# Binding a greasy loop and its polar rim on a yippee-like protein

The site on the plant protein yippee-like At3g08990 posed a mixed chemical problem. Its V59, M60, I61 and W64 offered greasy surface, but among them lay T62 and backbone groups able to hydrogen-bond, and around them stood the charged K37, R58, D88 and K94. A binder had to cover the hydrophobic side chains without stranding the polar groups.

Target sequence: MGRLFVIDLEGLVYSCKYCQTHFAVTNDIISKSFHCKHGRAYLFDNVVNVTVGEKEHRVMITGWHTVADIFCVSCGSLVGWKYEIAYDKSQKYKEGKFILERFKVLGPYGGGYDMNQNEPMTGSDDEE

Starting 75-residue minibinder: MKEKALEFLKNLSDETLEANIKQFELYRKIYDTDEEAIEALFENIEEEGDVPGSPEFNKELIKIRKEQILKEVNQ

Computed backbone of the complex, before any changes:
Amino acid sequence: MGRLFVIDLEGLVYSCKYCQTHFAVTNDIISKSFHCKHGRAYLFDNVVNVTVGEKEHRVMITGWHTVADIFCVSCGSLVGWKYEIAYDKSQKYKEGKFILERFKVLGPYGGGYDMNQNEPMTGSDDEE
Amino acid sequence: MKEKALEFLKNLSDETLEANIKQFELYRKIYDTDEEAIEALFENIEEEGDVPGSPEFNKELIKIRKEQILKEVNQ
């Protein structure tokens, strides 16, 4: 049984709200415009330090997908999902990409998320 | 808002609506009414954050797609 391996990211990092394990960097954000039931969700090109759960076939407005929940490797918190397969041609850009639910993560410099306004708190996202 | 949502749905393939209808029909085997089945179908879609857009835009898409499904199955 091996040790828990955790990658340290540098720069503008999104991290686990509960244990601060690093997940992604701002440069890998594809879109900040996704929206889940609990607020905003950010689509990332790459996410580290997560475990990928069981693949599930789900139908969405945009057709069939295969997705898997993703969990913080350190604390086990559910933090989003990975798009494994998108069957509709227009949705192929999602394949291999990750959703992090913004409420579940801290933005750069530890910034939180304001659920009351469905927006990051002032200064929580490091936008240039 | 409704016009933008209709345009978005028009640009999806017909297969996306067919997939939604098939899933609705499976839920109808579990749920007793169309209303129960349609609500169950979209409960998970809202959770998944399927499309980019404002919360209001997403709700409009869902509303229109529910109407499309129910229209097709009641023909």
């Amino acid at each position: 049984m091996g040790r828990l391996f955790v990658i340290d990211l540098e720069g503008l990092v999104y991290s686990c709200k509960y244990c601060q394990t690093h997940f992604a960097v701002t440069n890998d954000i594809i879109s900040k415009s996704f929206h889940c039931k609990h607020g905003r969700a950010y689509l990332f090109d790459n996410v580290v330090n997560v475990t990928v759960g069981e693949k599930e076939h789900r139908v969405m407005i945009t057709g069939w997908h295969t997705v898997a929940d993703i969990f913080c490797v350190s604390c086990g918190s559910l933090v989003g999902w990975k798009y494994e397969i998108a069957y509709d041609k227009s949705q192929k850009y999602k394949e291999g990409k990750f959703i992090l639910e913004r409420f579940k993560v801290l933005g750069p410099y530890g910034g939180g998320y304001d659920m009351n306004q469905n927006e990051p708190m002032t200064g929580s996202d490091d936008e240039e | 808002m409704k016009e933008k949502a209709l345009e978005f749905l028009k640009n999806l393939s017909d297969e996306t609506l067919e997939a939604n209808i098939k899933q609705f029909e499976l839920y109808r085997k579990i749920y007793d009414t169309d209303e129960e089945a349609i609500e169950a179908l979209f409960e998970n879609i809202e959770e998944e954050g399927d499309v980019p857009g404002s919360p209001e835009f997403n709700k409009e898409l869902i509303k229109i797609r529910k109407e499309q499904i129910l229209k097709e199955v009641n023909q």

The structures and binding outcomes here all came from computer prediction, and none was measured in a laboratory. Each mutant was built on the best design so far, called the parent, and compared with it. Below, target residues are labelled as such, and all others belong to the binder.

## The edges and center of the site

The L12->A/S13->E/P55->L/L61->P mutant was dropped, predicted to bind far worse. In the parent, loop residues L12 and S13 had respectively touched target T62 and hydrogen-bonded to target D88, while P55 rested on target H35. No reliable binding pose emerged. Glutamate may have repelled target D88, and proline may have disrupted helix 4.

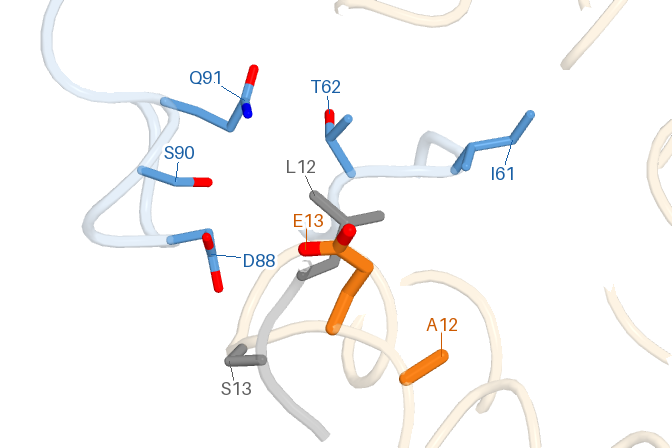
L12->A and S13->E laid onto the parent's pose near target T62 and D88, with old side chains gray, new ones orange and target residues blue. The close-ups each come from a single predicted structure, whose polar contacts are dashed; only those that persist from model to model count as bonds in the text.

For N20->I/Q23->I/I45->K/D50->W, expected binding was far weaker than the parent's, and the mutant could not be placed with confidence. Loop residue D50 had hydrogen-bonded to target I61 and T62 and formed a salt bridge with target K94, a role tryptophan could hardly fill. The mutations also put a charge where I45 had met target M60 and I61, and removed two helix 2 amides that had contacted target V59 and M60.

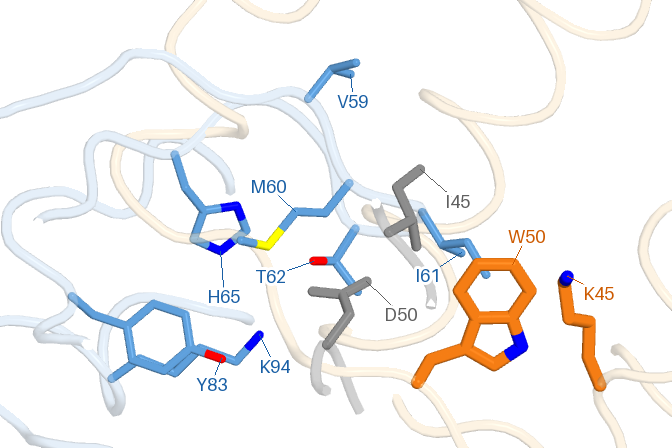
D50->W and I45->K laid onto the parent's pose near target M60, I61, T62 and K94.

## Helix 2 and the hydrophobic ridge

The call for T16->I/D32->K/N58->M was that predicted binding went down. I16 kept threonine's neighbors, target T62, G63 and D88, while K32 made no steady contact and M58 reached target I61. Further along helix 2, however, A19, N20 and Q23 lost their contacts with target W64, M60 and V59. Perhaps the larger isoleucine nudged that helix.

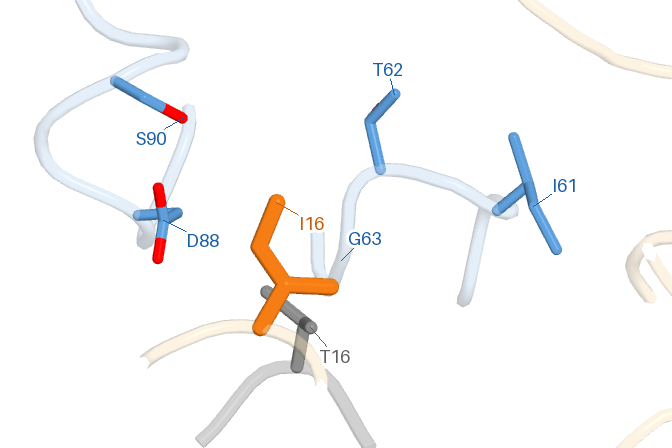
T16->I beside target T62, G63 and D88.

Placed in the parent, L12->S/A19->R/F42->N/R65->G seemed strongly unfavorable to modelled binding. L12 had leaned on target T62, A19 on target W64, and F42 and R65 on target I61, whose backbone R65 also hydrogen-bonded. Losing so much cover for the ridge was a plausible cause, though there was no dependable pose to inspect.

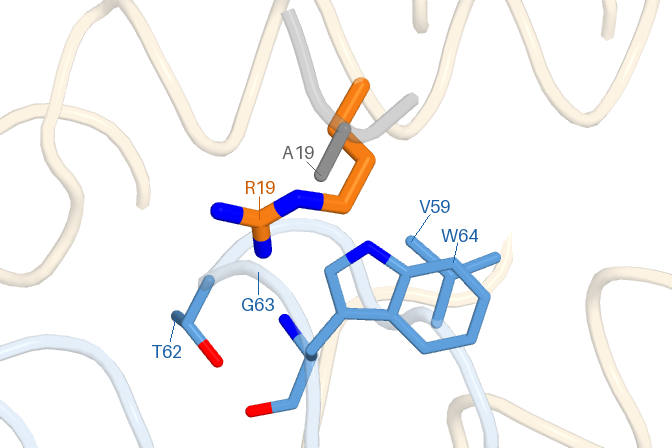
A19->R laid onto the parent's pose near target V59, G63 and W64.

The A19->M/N20->H/V51->S mutant was a keeper, predicted to bind better, and became the parent. Where alanine had reached only target W64, the long, flexible M19 lay across target V59, G63 and W64. H20 preserved the hydrogen bond to the backbone of target M60 and added contact with target I61. In the loop, S51 formed a backbone hydrogen bond with target H35, which valine had only grazed. Fuller coverage of the ridge may have helped, but no mutation was tested alone.

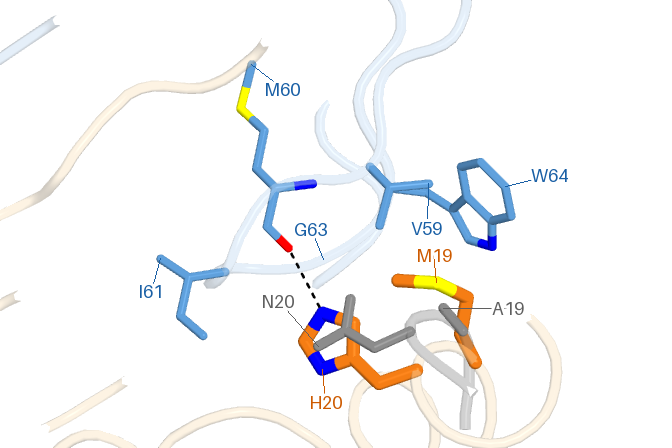
A19->M and N20->H beside target V59, M60, I61 and W64.

## Helix 3 and the following loop

For N44->E/E47->D/E48->N/N58->M, expected binding was far stronger than the parent's, and all four mutations were carried forward. N48 gave up glutamate's salt bridge with target R58 but lay against target R58 and M60 and hydrogen-bonded to the backbone of target V59. E44 gained contact with target V59, D47 settled against target K37, and M58 met target I61. A closer fit may have outweighed the lost charge pair. M58 had also appeared in a losing mutant, so it guaranteed nothing.

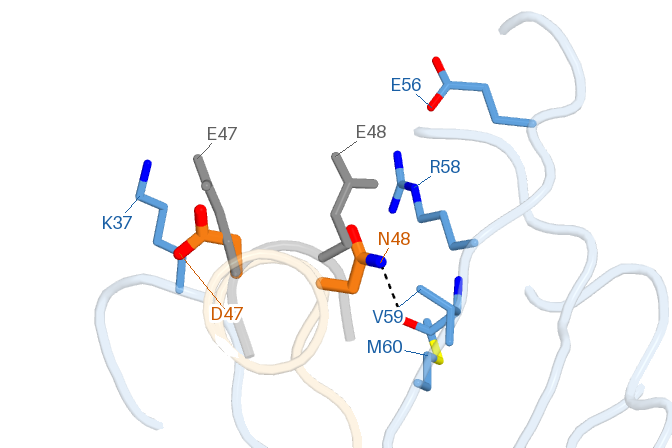
E48->N and E47->D beside target K37, R58, V59 and M60.

The call for L12->I/I45->V/N48->D/I62->L was that computed binding fell sharply, with no trustworthy pose. Aspartate lacked the amide donor with which N48 had probably bonded to the backbone of target V59. Valine shortened the side chain facing target V59, M60 and I61, and isoleucine reshaped the one facing target T62, D88 and Q91. Any of these modest changes could have mattered.

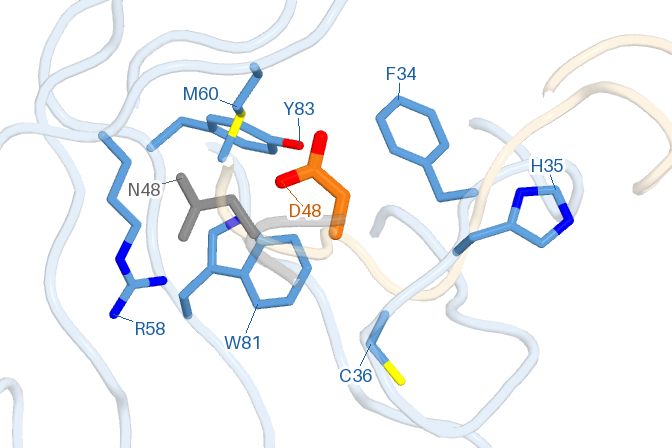
N48->D laid onto the parent's pose near target R58, M60 and Y83.

In the model, M19->F/D50->E appeared highly unfavorable to binding. The rigid F19 ring kept target V59 but lost target G63 and W64. E50 retained the salt bridge to target K94 and hydrogen bonds to target T62 and Y83, yet lost the backbone bond with target H35. Preserving greasiness and charge was apparently not enough when shape and length changed.

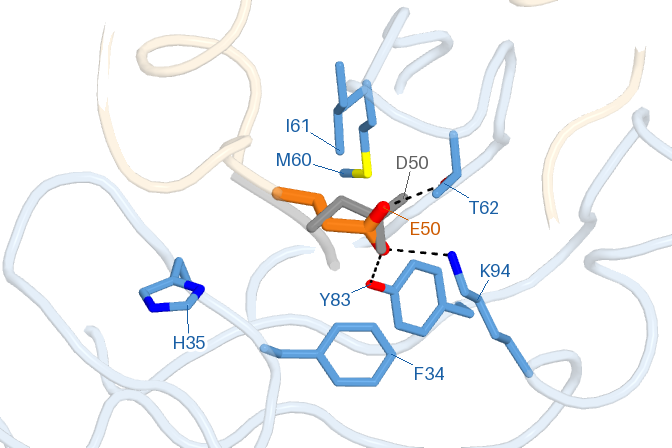
D50->E beside target H35, T62, Y83 and K94.

## Around the ridge

The S54->T/L61->R/I62->W mutant was discarded, with far worse predicted binding. On helix 4, L61 had rested against target I61, whereas arginine found no steady partner. The bulky W62 now met target I61, M58 moved from there to target H35, and T54 only brushed that histidine. Tryptophan may have been a poor substitute for the leucine and methionine packing.

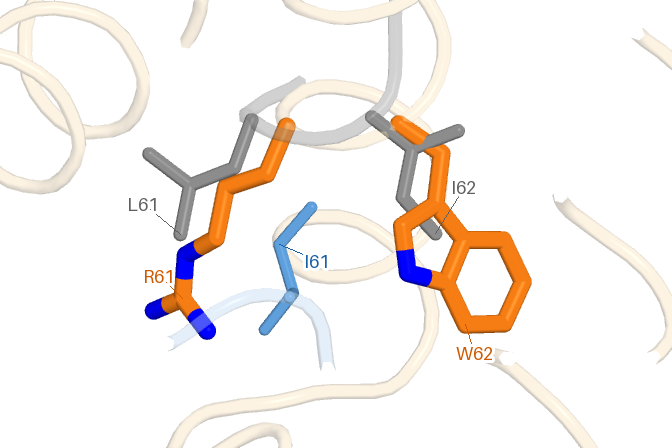
I62->W and L61->R beside target I61.

For M19->A/Q23->A/D47->E/N48->Q, binding was expected to be much weaker than the parent's. A19 retained only target W64, and A23 lost its hold on that ring. E47 still met target K37, but Q48 lost both target M60 and the bond to the backbone of target V59. Thinner packing and an overlong amide were both plausible costs.

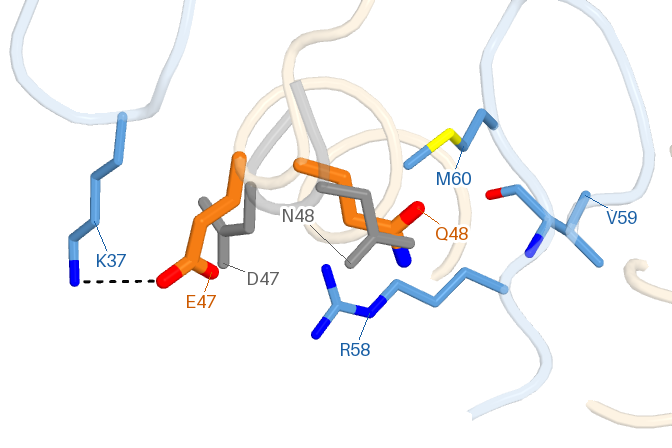
N48->Q and D47->E beside target K37, R58, V59 and M60.

## The polar rim

The call for L12->H/P55->Y was that predicted binding dropped steeply. L12 had fitted against target T62, D88 and Q91, and P55 against target H35. Aromatic rings may have been too bulky for those spots, although without a credible pose that remained a guess.

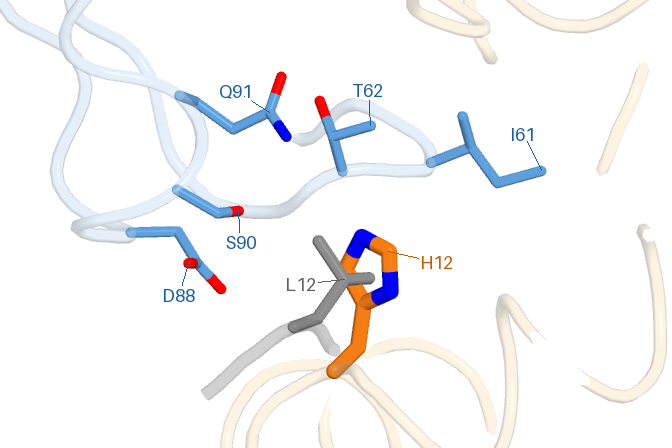
L12->H near target T62, D88 and Q91.

Introduced into the parent, L41->G/D47->A looked very unfavorable to computed binding. Alanine barely reached target K37, where aspartate had offered contact and a complementary charge, and Q23 slid from target W64 to target V59. L41 had only skimmed target V59, so contacts said little about its role, but glycine may have loosened helix 3.

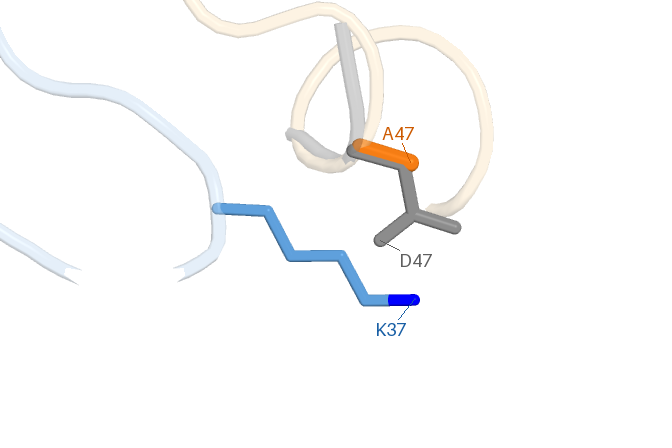
D47->A beside target K37.

## The binder's central loop and its neighbors

The H20->I/S51->H/G53->Q/R65->W mutant was rejected, predicted to bind far worse and lacking a reliable pose. S51 had touched target F34, and G53 had paired backbones with target S33, so larger residues may have crowded this turn. Isoleucine also could not reproduce H20's hydrogen bond to target M60, and tryptophan put a broad ring where R65 had met target I61.

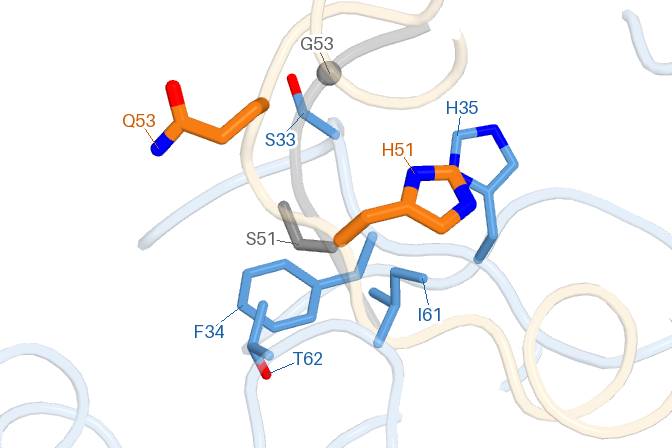
S51->H and G53->Q near target S33, F34 and H35.

For T16->I/M19->A/Q23->E/S51->P, expected binding was far below the parent's. I16 could not keep threonine's hydrogen bond to target D88, A19 scarcely reached target W64, and P51 let go of target F34. Although E23 touched target V59 and W64, the binder shifted, bringing E15 near the like-charged target D88. Several weakened anchors probably contributed.

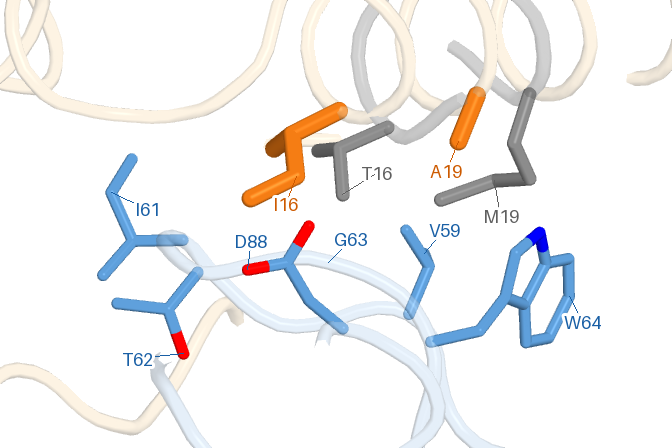
T16->I and M19->A beside target V59, G63, W64 and D88.

The call for S13->R/D50->Y/R65->W was that modelled binding went far down, and no convincing pose remained. S13 had hydrogen-bonded to target D88, R65 had touched target I61, and D50 had linked target H35, T62, Y83 and K94. A large neutral tyrosine was unlikely to sustain that network, though the other mutations may have shared the blame.

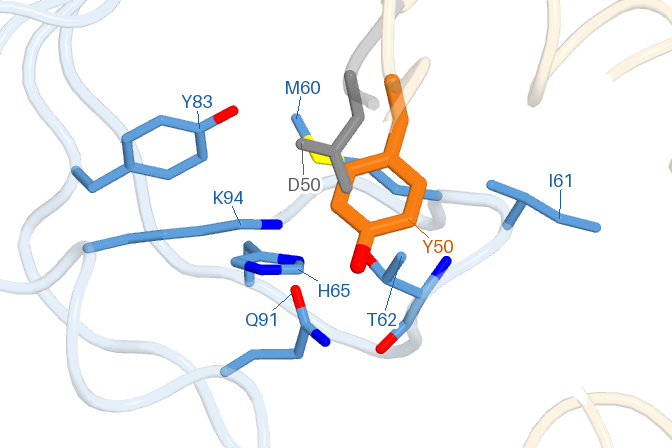
D50->Y laid onto the parent's pose near target T62, Y83 and K94.

Placed in the parent, F42->Y/P52->G seemed favorable to predicted binding, and both mutations were kept. Proline had only brushed target S33 and T62, whereas G52 formed a backbone hydrogen bond with target S33, perhaps because glycine added flexibility and a backbone NH. Y42, like phenylalanine, hardly touched target I61. Elsewhere, T16 gained a bond to the backbone of target T62, while H20 lost its bond to target M60. The contacts pointed toward glycine without isolating its effect.

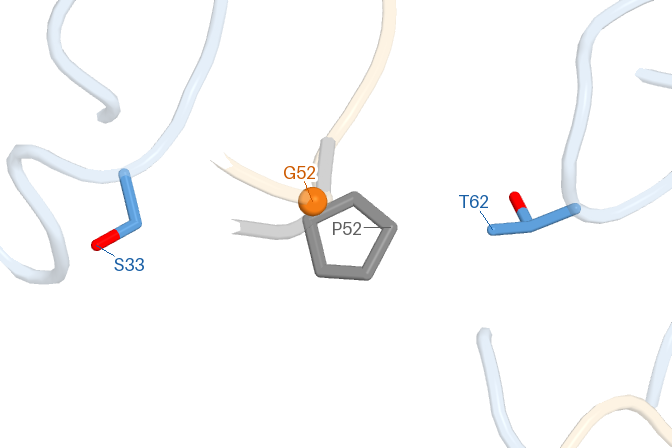
P52->G beside target S33 and T62.

The L41->G/D47->A/G49->Y/S51->A mutant was dropped, computed to bind far worse with no secure pose. G49 had lain close to target H35, C36, M60 and W81, possibly leaving no room for tyrosine. Alanine removed the hydroxyl through which S51 had bonded to target K94. The other two mutations had already fared badly together, so the loop changes could not be judged separately.

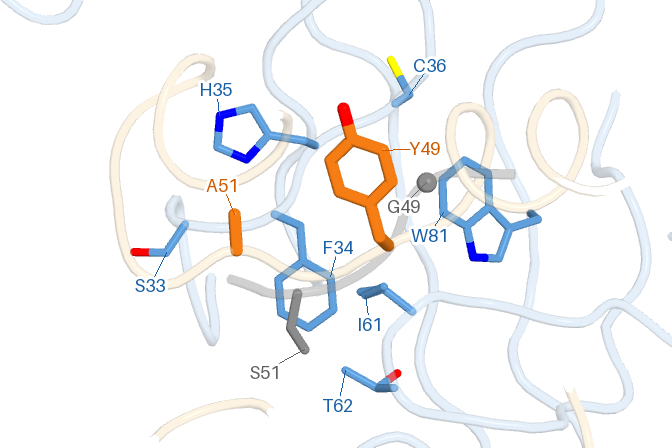
S51->A and G49->Y laid onto the parent's pose near target F34, H35, C36 and W81.

## The whole interface

The best design combined A19->M/N20->H/V51->S, N44->E/E47->D/E48->N/N58->M and F42->Y/P52->G. It was predicted to bind far better than the start, with a confidently modelled interface.

Final sequence: MKEKALEFLKNLSDETLEMHIKQFELYRKIYDTDEEAIEALYEEIEDNGDSGGSPEFMKELIKIRKEQILKEVNQ

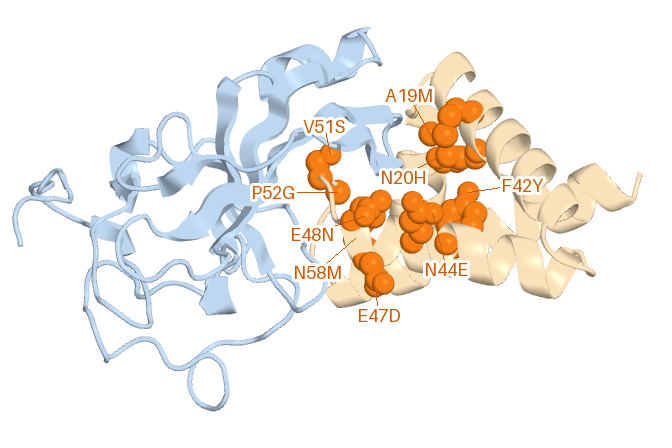
The final complex, with the target pale blue, the binder pale orange and side chains that differ from the start as orange spheres.

The predictions favored surrounding target V59, M60, I61 and W64 with aliphatic side chains: methionine at 19 and 58, isoleucine at 45 and leucine at 61, assisted by histidine at 20. Leucine at 12 covered target T62.

They also favored short polar residues. Aspartate at 50 joined target T62, Y83 and K94, asparagine at 48 reached the backbone of target V59, and aspartate at 47 faced target K37. Hydroxyls at 13 and 16 served target D88, another at 51 served target K94, and glycines at 52 and 53 paired with the backbone of target S33.

Because mutations came in groups, the warnings are inferences. The predictions disfavored combinations that enlarged residues 49 to 53, changed the length or chemistry of N48, put charge at 45 or 61, swapped M19 for alanine or a rigid ring, or introduced glycine or proline within a helix.